Scientist: The target is a glutaredoxin family protein from Actinomycetota.

Target sequence: MPNVVLFHAEGCHLCEKARAVLRAELGEAFEEVDISGDDALEERYREWLPVVEIDGQRAFVYFVDPAALRRKVAQSPG

Starting minibinder: MKKKEESEEIRRILRLIEELVEDPDFIELVRRLIAKGVDLREIVDRILENYEEVGEEVIEQVLELVREKLA

Co-folded model of the target and the binder:
Amino acid sequence: MPNVVLFHAEGCHLCEKARAVLRAELGEAFEEVDISGDDALEERYREWLPVVEIDGQRAFVYFVDPAALRRKVAQSPG
Amino acid sequence: MKKKEESEEIRRILRLIEELVEDPDFIELVRRLIAKGVDLREIVDRILENYEEVGEEVIEQVLELVREKLA
Repeated sequence: MPNVVLFHAEGCHLCEKARAVLRAELGEAFEEVDISGDDALEERYREWLPVVEIDGQRAFVYFVDPAALRRKVAQSPG
Repeated sequence: MKKKEESEEIRRILRLIEELVEDPDFIELVRRLIAKGVDLREIVDRILENYEEVGEEVIEQVLELVREKLA
């Protein structure tokens, strides 16, 4: 199972929708990082939320495609 | 040739984008990004970077879908 991380912030409705897709597909097998109040994370992610990274690589921006997510998770990194 | 599979995937992607542009939260995000000087094409490129099958014709269709909702 690759490392799936959702970057999100307080008040981000698109982030809530992305979380719902991740929970439907992966259950609890993903991490969440709240960028609110962290200067480095805010600079990197604020303009692009929600962001989903898989093994540290950007996989989805603004929404999560469930079929694409399933394919990427099935492609275990070597 | 795998054109049938690519055509089906492209239709699936476009359907997802059609749903996305109907989301007022997404349209509001797009308006905020444009107001800050981000190109609409860059926003669309970010959405579509995940898809190997997508070429310029599909990018233009997505741009048109988003523009219609911004109007």

Colleague: All structures and binding effects here are computed, not measured.

Scientist: What comes of changing binder aspartate 23 to glutamate and tyrosine 51 to phenylalanine?

Colleague: Both sit in loops, Asp23 salt-bridging target Lys17 and Tyr51 hydrogen-bonding to target Asp65. Computed binding goes down sharply. Glu23 keeps the bridge, while Phe51 touches target Phe63 and Asp65 without the hydrogen bond. The missing hydroxyl may be responsible, though the edits aren't separated.

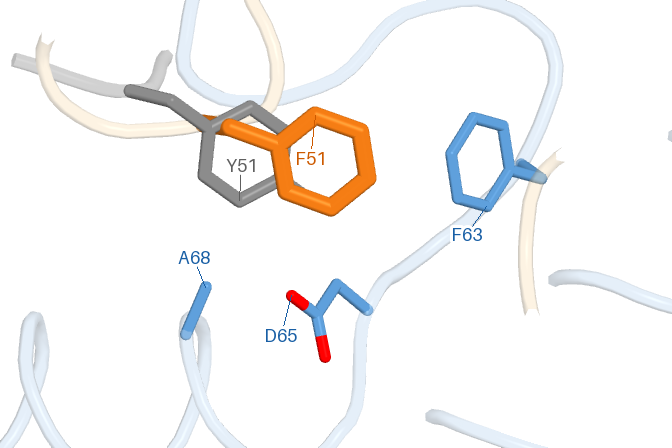
Binder tyrosine 51 to phenylalanine, with the old side chain gray, the new one orange, and target Phe63, Asp65 and Ala68 blue. These views use one predicted model apiece and draw its polar contacts as dashes; the text counts only contacts that most of the models share.

Scientist: And leucine 16 to arginine, in the binder's first helix?

Colleague: Leu16 rests against target Phe63 and Asp65. The variant is a predicted loss. Arginine touches only Asp65 and forms no salt bridge, so it probably gives up nonpolar contact for little return.

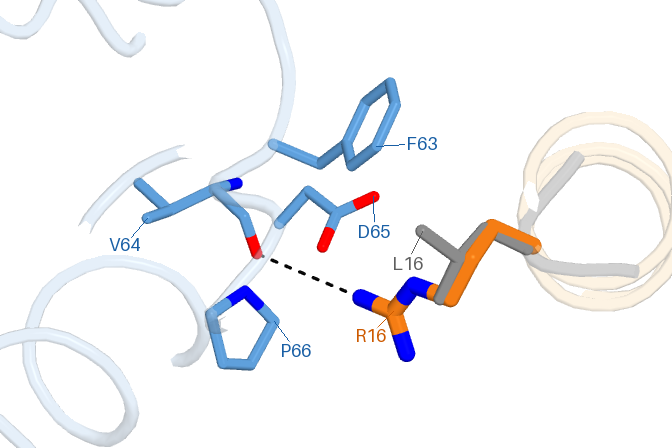
Binder leucine 16 to arginine, beside target Phe63 and Asp65.

Scientist: What about binder leucine 29 to phenylalanine with glutamate 49 to isoleucine?

Colleague: Leu29, in the second helix, contacts target Leu14 and Tyr62; Glu49, in the third, salt-bridges target Arg58. The pair comes out behind in the prediction. Phe29 meets target Glu47 and Tyr62, while Ile49 trades the bridge for target Phe60 and Val61. Either the bulkier ring or the lost charge could be costly.

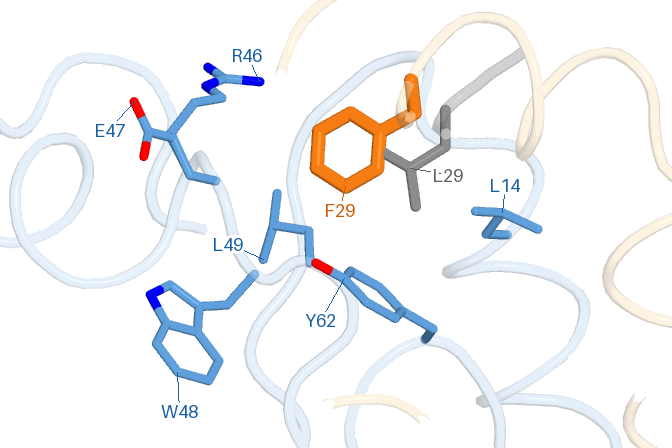
Binder leucine 29 to phenylalanine, near target Leu14, Glu47 and Tyr62.

Scientist: Suppose the binder changes arginine 12 to methionine and phenylalanine 26 to arginine?

Colleague: Arg12, in the first helix, salt-bridges target Asp65 near the like-charged target Arg71. Phe26, in the second, lies against target Leu14 and Tyr62. Computed binding goes down, and the binder shifts position. Met12 only grazes Asp65; Arg26 keeps both neighbors and hydrogen-bonds to the backbone of target Leu49. Losing a bridge and placing charge among hydrophobic groups are both plausible causes.

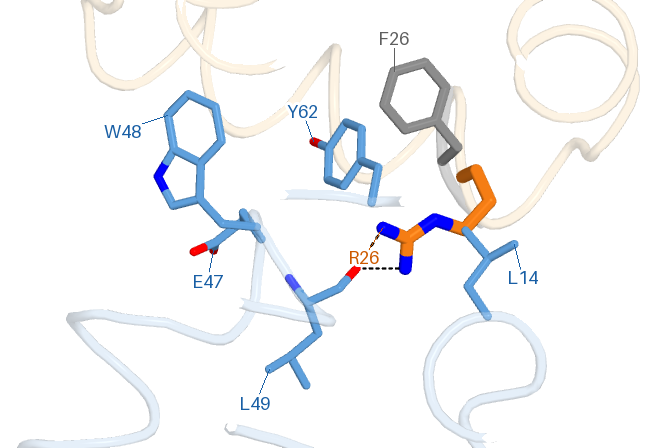
Binder phenylalanine 26 to arginine, with the old binder overlaid on the new pose, near target Leu14, Leu49 and Tyr62.

Scientist: How does binder arginine 12 to proline fare?

Colleague: This replaces the same partner of target Asp65, and the predicted loss is large. Pro12 has no lasting contact with the target. Lacking a backbone amide hydrogen, it may disturb the helix as well as remove the bridge.

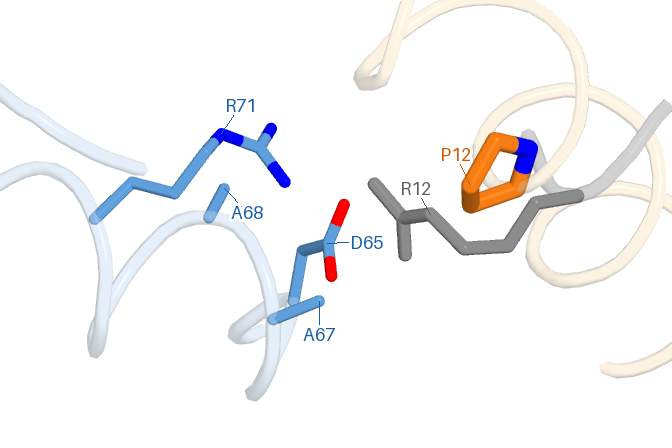
Binder arginine 12 to proline, with target Asp65 and Arg71.

Scientist: And glutamate 9 to tryptophan, in that same binder helix?

Colleague: Glu9 forms a salt bridge with target Arg71. The variant ranks lower in the prediction. Tryptophan lies across target Ala67, Ala68 and Arg71, but that surface apparently cannot replace a well-placed charge pair.

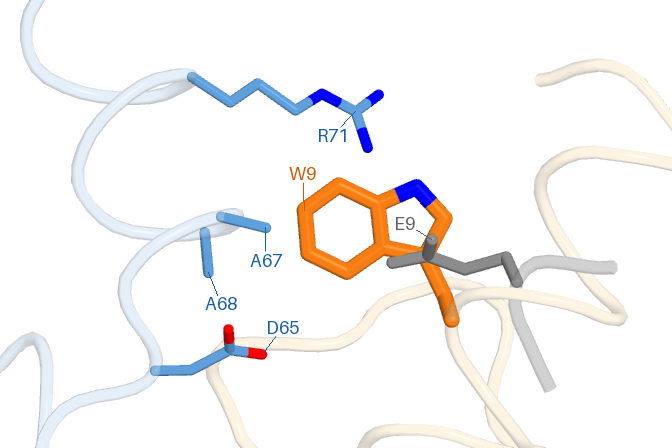
Binder glutamate 9 to tryptophan, beside target Ala67, Ala68 and Arg71.

Scientist: What about binder glutamate 9 to leucine?

Colleague: Again the edit replaces the partner of target Arg71, and computed binding goes down. Leu9 finds no stable contact, which also suggests that glutamate's bridge is useful.

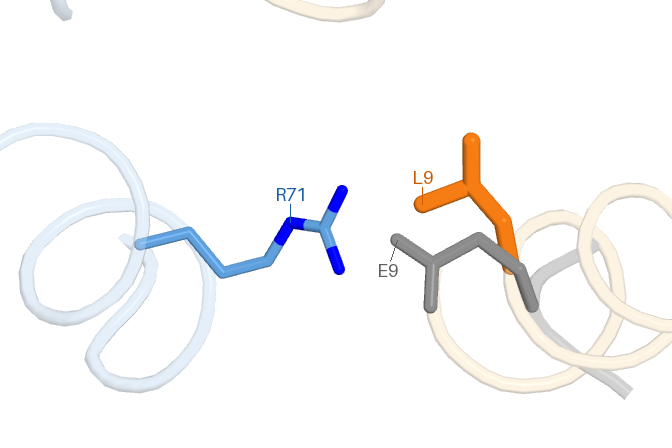
Binder glutamate 9 to leucine, with target Arg71.

Scientist: What does leucine 33 to proline do in the binder's second helix?

Colleague: Leu33 touches target Glu47 and Tyr62. Computed binding is about unchanged, so the starting design remains the current lead. Pro33 retains only Glu47, while binder Leu20 and Val30 pick up Tyr62. That rearrangement may offset what is lost.

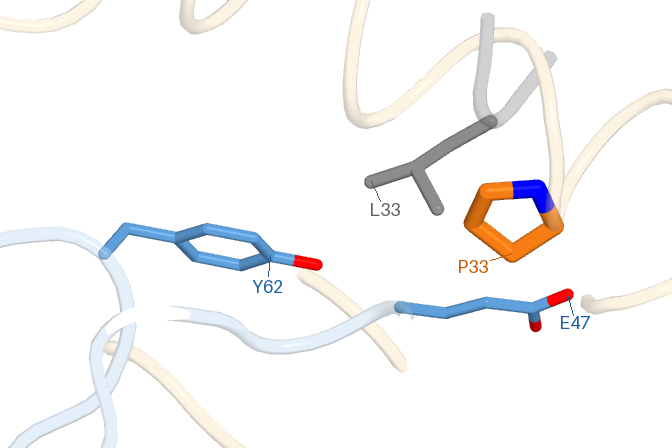
Binder leucine 33 to proline, near target Glu47 and Tyr62.

Scientist: And aspartate 25 to glutamate, earlier in that binder helix?

Colleague: Asp25 contacts target His13 and Leu14 and salt-bridges target Lys17. This is a predicted gain, and the variant becomes the current lead. Glu25 gives up the bridge but touches target Cys12, His13 and Leu14, hydrogen-bonding to the backbone of the latter two. The extra methylene probably lets its carboxylate reach amide groups exposed at the start of the target's helix, a favorable site for negative charge.

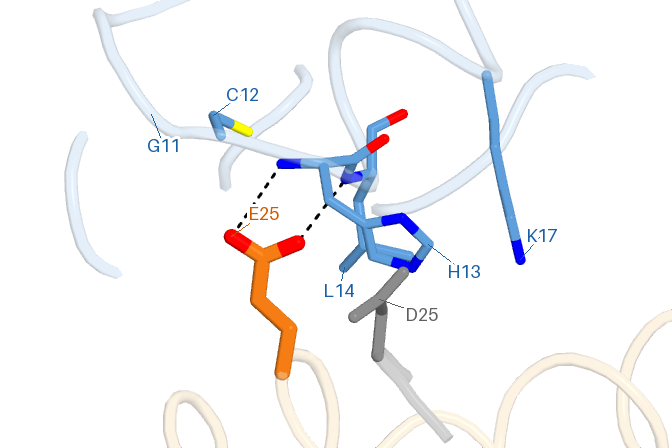
Binder aspartate 25 to glutamate, with target Cys12, His13, Leu14 and Lys17.

Scientist: With Glu25 carried forward, what about binder phenylalanine 26 to valine and arginine 46 to proline?

Colleague: Phe26 now leans on target Tyr62, and Arg46, in the third helix, on target Trp48, Arg58 and Val61. The variant comes out far behind in the prediction. Val26 touches target Leu14 instead, Pro46 keeps the same neighbors, and binder Glu25 loses its hydrogen bond to target His13. Lost aromatic contact, a strained helix or both could explain it.

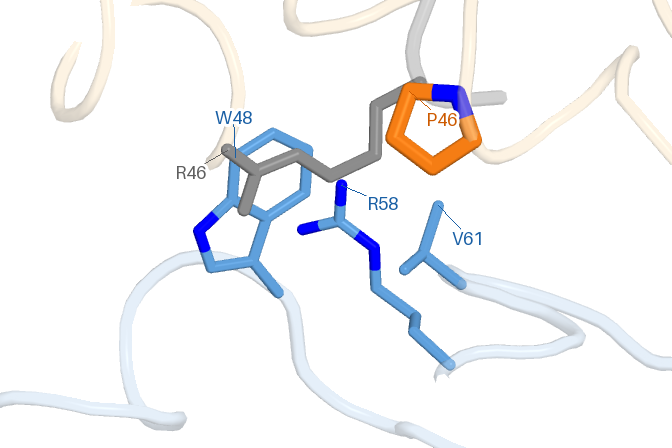
Binder arginine 46 to proline, beside target Trp48, Arg58 and Val61.

Scientist: How about binder aspartate 23 to glycine with isoleucine 43 to valine?

Colleague: In the current lead, Asp23 touches target Leu14 and bridges to target Lys17, while Ile43, in the third helix, meets target Trp48. Computed binding goes down. Val43 still reaches Trp48, but Gly23 has no consistent contact. The missing bridge and a looser loop may matter, though the smaller valine could contribute.

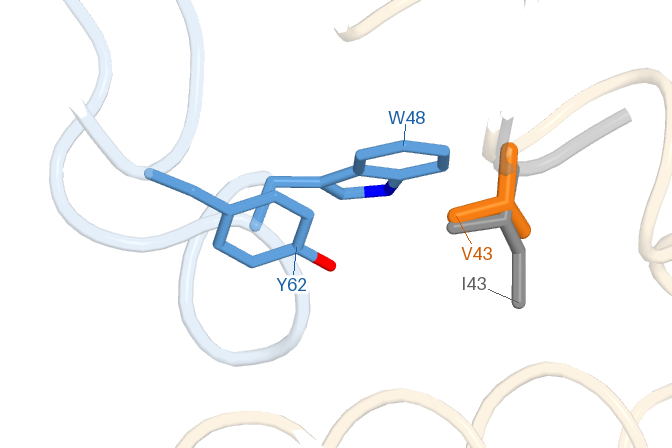
Binder isoleucine 43 to valine, near target Trp48 and Tyr62.

Scientist: And binder leucine 16 to glutamine?

Colleague: Leu16 still sits against target Phe63 and Asp65. The prediction ranks this variant lower. Glutamine touches both, but its polar amide probably suits the phenyl ring less well, echoing the arginine result here.

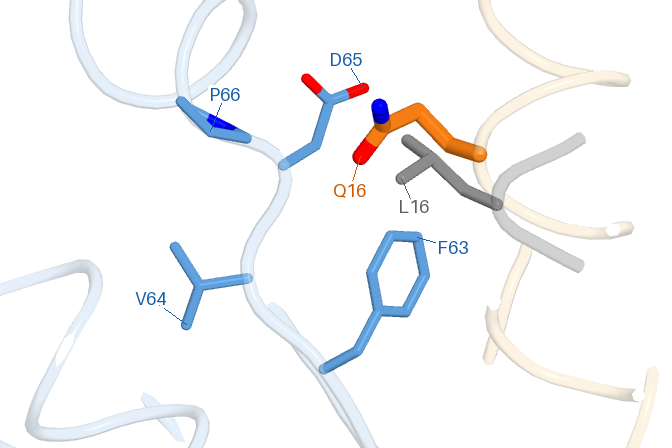
Binder leucine 16 to glutamine, with target Phe63 and Asp65.

Scientist: What if binder isoleucine 43 to valine comes with arginine 46 to glutamine?

Colleague: Both original residues touch target Trp48, and Arg46 also meets target Val61 and the like-charged Arg58. The result is a predicted loss. Both replacements keep Trp48, and Gln46 hydrogen-bonds to Arg58 but leaves Val61. Reduced packing from either edit may outweigh the relief of charge repulsion.

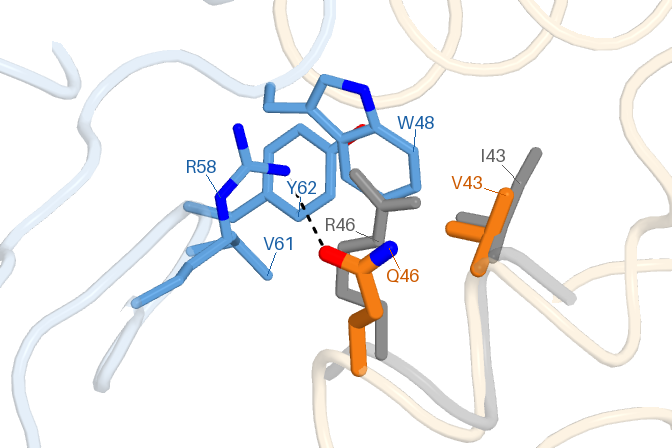
Binder arginine 46 to glutamine and isoleucine 43 to valine, near target Trp48, Arg58 and Val61.

Scientist: How does binder glutamate 9 to aspartate compare?

Colleague: Glu9 still pairs with target Arg71. The variant comes out behind the current lead in the prediction. Asp9 keeps the salt bridge, so the contacts don't explain the result; perhaps the shorter side chain gives poorer geometry.

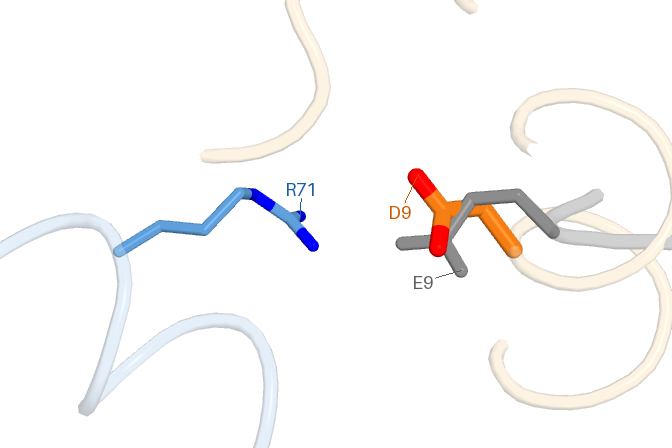
Binder glutamate 9 to aspartate, beside target Arg71.

Scientist: And binder phenylalanine 26 to leucine with leucine 29 to isoleucine?

Colleague: Both rest on target Tyr62, with Leu29 also touching target Glu47. Computed binding goes down. Leu26 contacts target Leu14 and Tyr62, Ile29 keeps only Glu47, and binder Asp23 loses its bridge to target Lys17. Both replacements are hydrophobic, so shape seems to matter, though neither can be singled out.

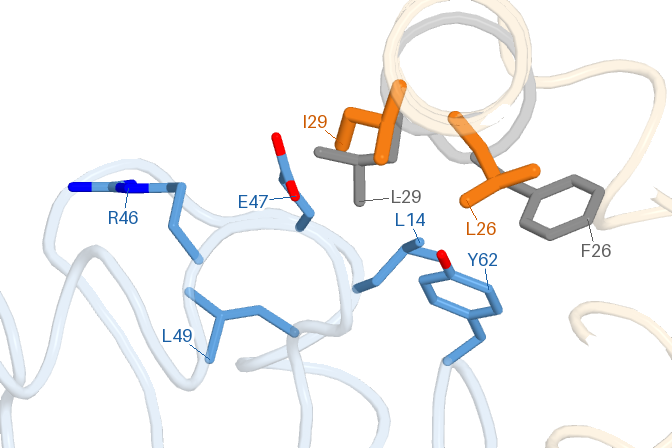
Binder leucine 29 to isoleucine and phenylalanine 26 to leucine, with target Leu14, Glu47 and Tyr62.

Scientist: What follows from binder isoleucine 17 to tyrosine and tyrosine 51 to lysine?

Colleague: Ile17, in the first helix, contacts target Phe63, and Tyr51 hydrogen-bonds to target Asp65. There is a large predicted loss. Neither replacement holds a contact with the target, even though lysine could in principle pair with Asp65. Either missing interaction could account for the drop.

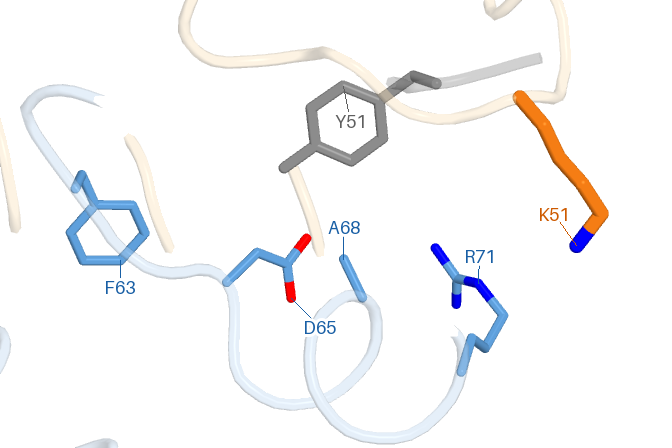
Binder tyrosine 51 to lysine, near target Phe63, Asp65 and Arg71.

Scientist: What about binder aspartate 23 to glutamate with glutamate 52 to aspartate?

Colleague: Asp23 touches target Leu14 and salt-bridges target Lys17; Glu52, also in a loop, has no regular target partner. The variant comes out ahead in the prediction and becomes the current lead. Glu23 keeps the same partners and Asp52 still has none, so the contacts don't reveal which edit helps or why. Glu23 also appeared in the losing pair with Phe51, which casts suspicion on Phe51, although that binder lacked Glu25.

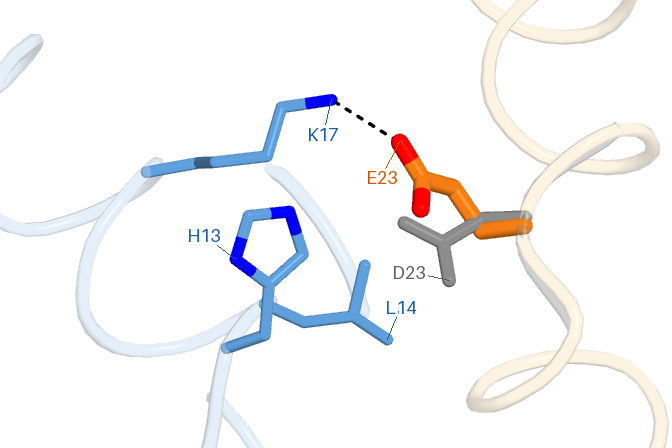
Binder aspartate 23 to glutamate, beside target His13, Leu14 and Lys17.

Scientist: Which design is best overall?

Colleague: The binder carrying aspartate 23 to glutamate, aspartate 25 to glutamate and glutamate 52 to aspartate. It ranks far higher than the start in predicted binding, and its interface is modelled with confidence.

Final sequence: MKKKEESEEIRRILRLIEELVEEPEFIELVRRLIAKGVDLREIVDRILENYDEVGEEVIEQVLELVREKLA

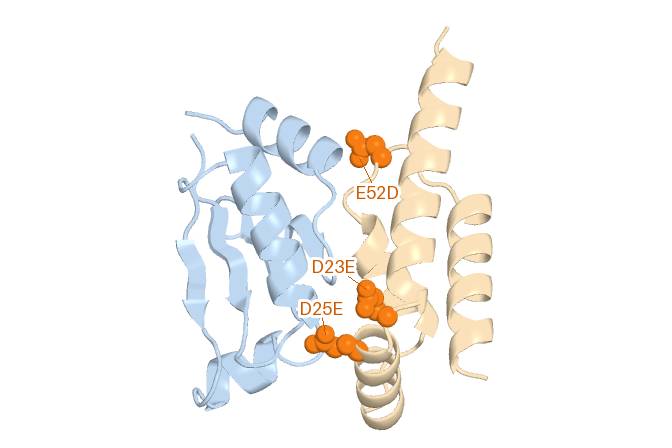
The final complex, with the target pale blue, the binder pale orange and side chains that differ from the start as orange spheres.

Scientist: So what does this target want from a binder?

Colleague: The predictions favor a hydrophobic center over target Tyr62 and Phe63, supplied by binder Leu16, Ile17, Leu20, Phe26, Leu29 and Ile47, with binder Ile43 and Arg46 against target Trp48. Around it they favor polar groups with suitable reach. The clearest is binder Glu25, bonding to the backbone of target His13 and Leu14. Binder Glu9, Arg12, Glu23, Lys36 and Glu49 pair with target Arg71, Asp65, Lys17, Glu47 and Arg58 respectively, and binder Tyr51 offers a hydrogen bond to target Asp65.

On the binder, the predictions disfavor polar replacements for Leu16, shortening or neutralizing Glu9, and proline at 12, although proline at 33 is tolerated. Less certainly, because those edits come in pairs, they favor keeping the ring at 26, leucine at 29, isoleucine at 43, arginine at 46 and tyrosine at 51.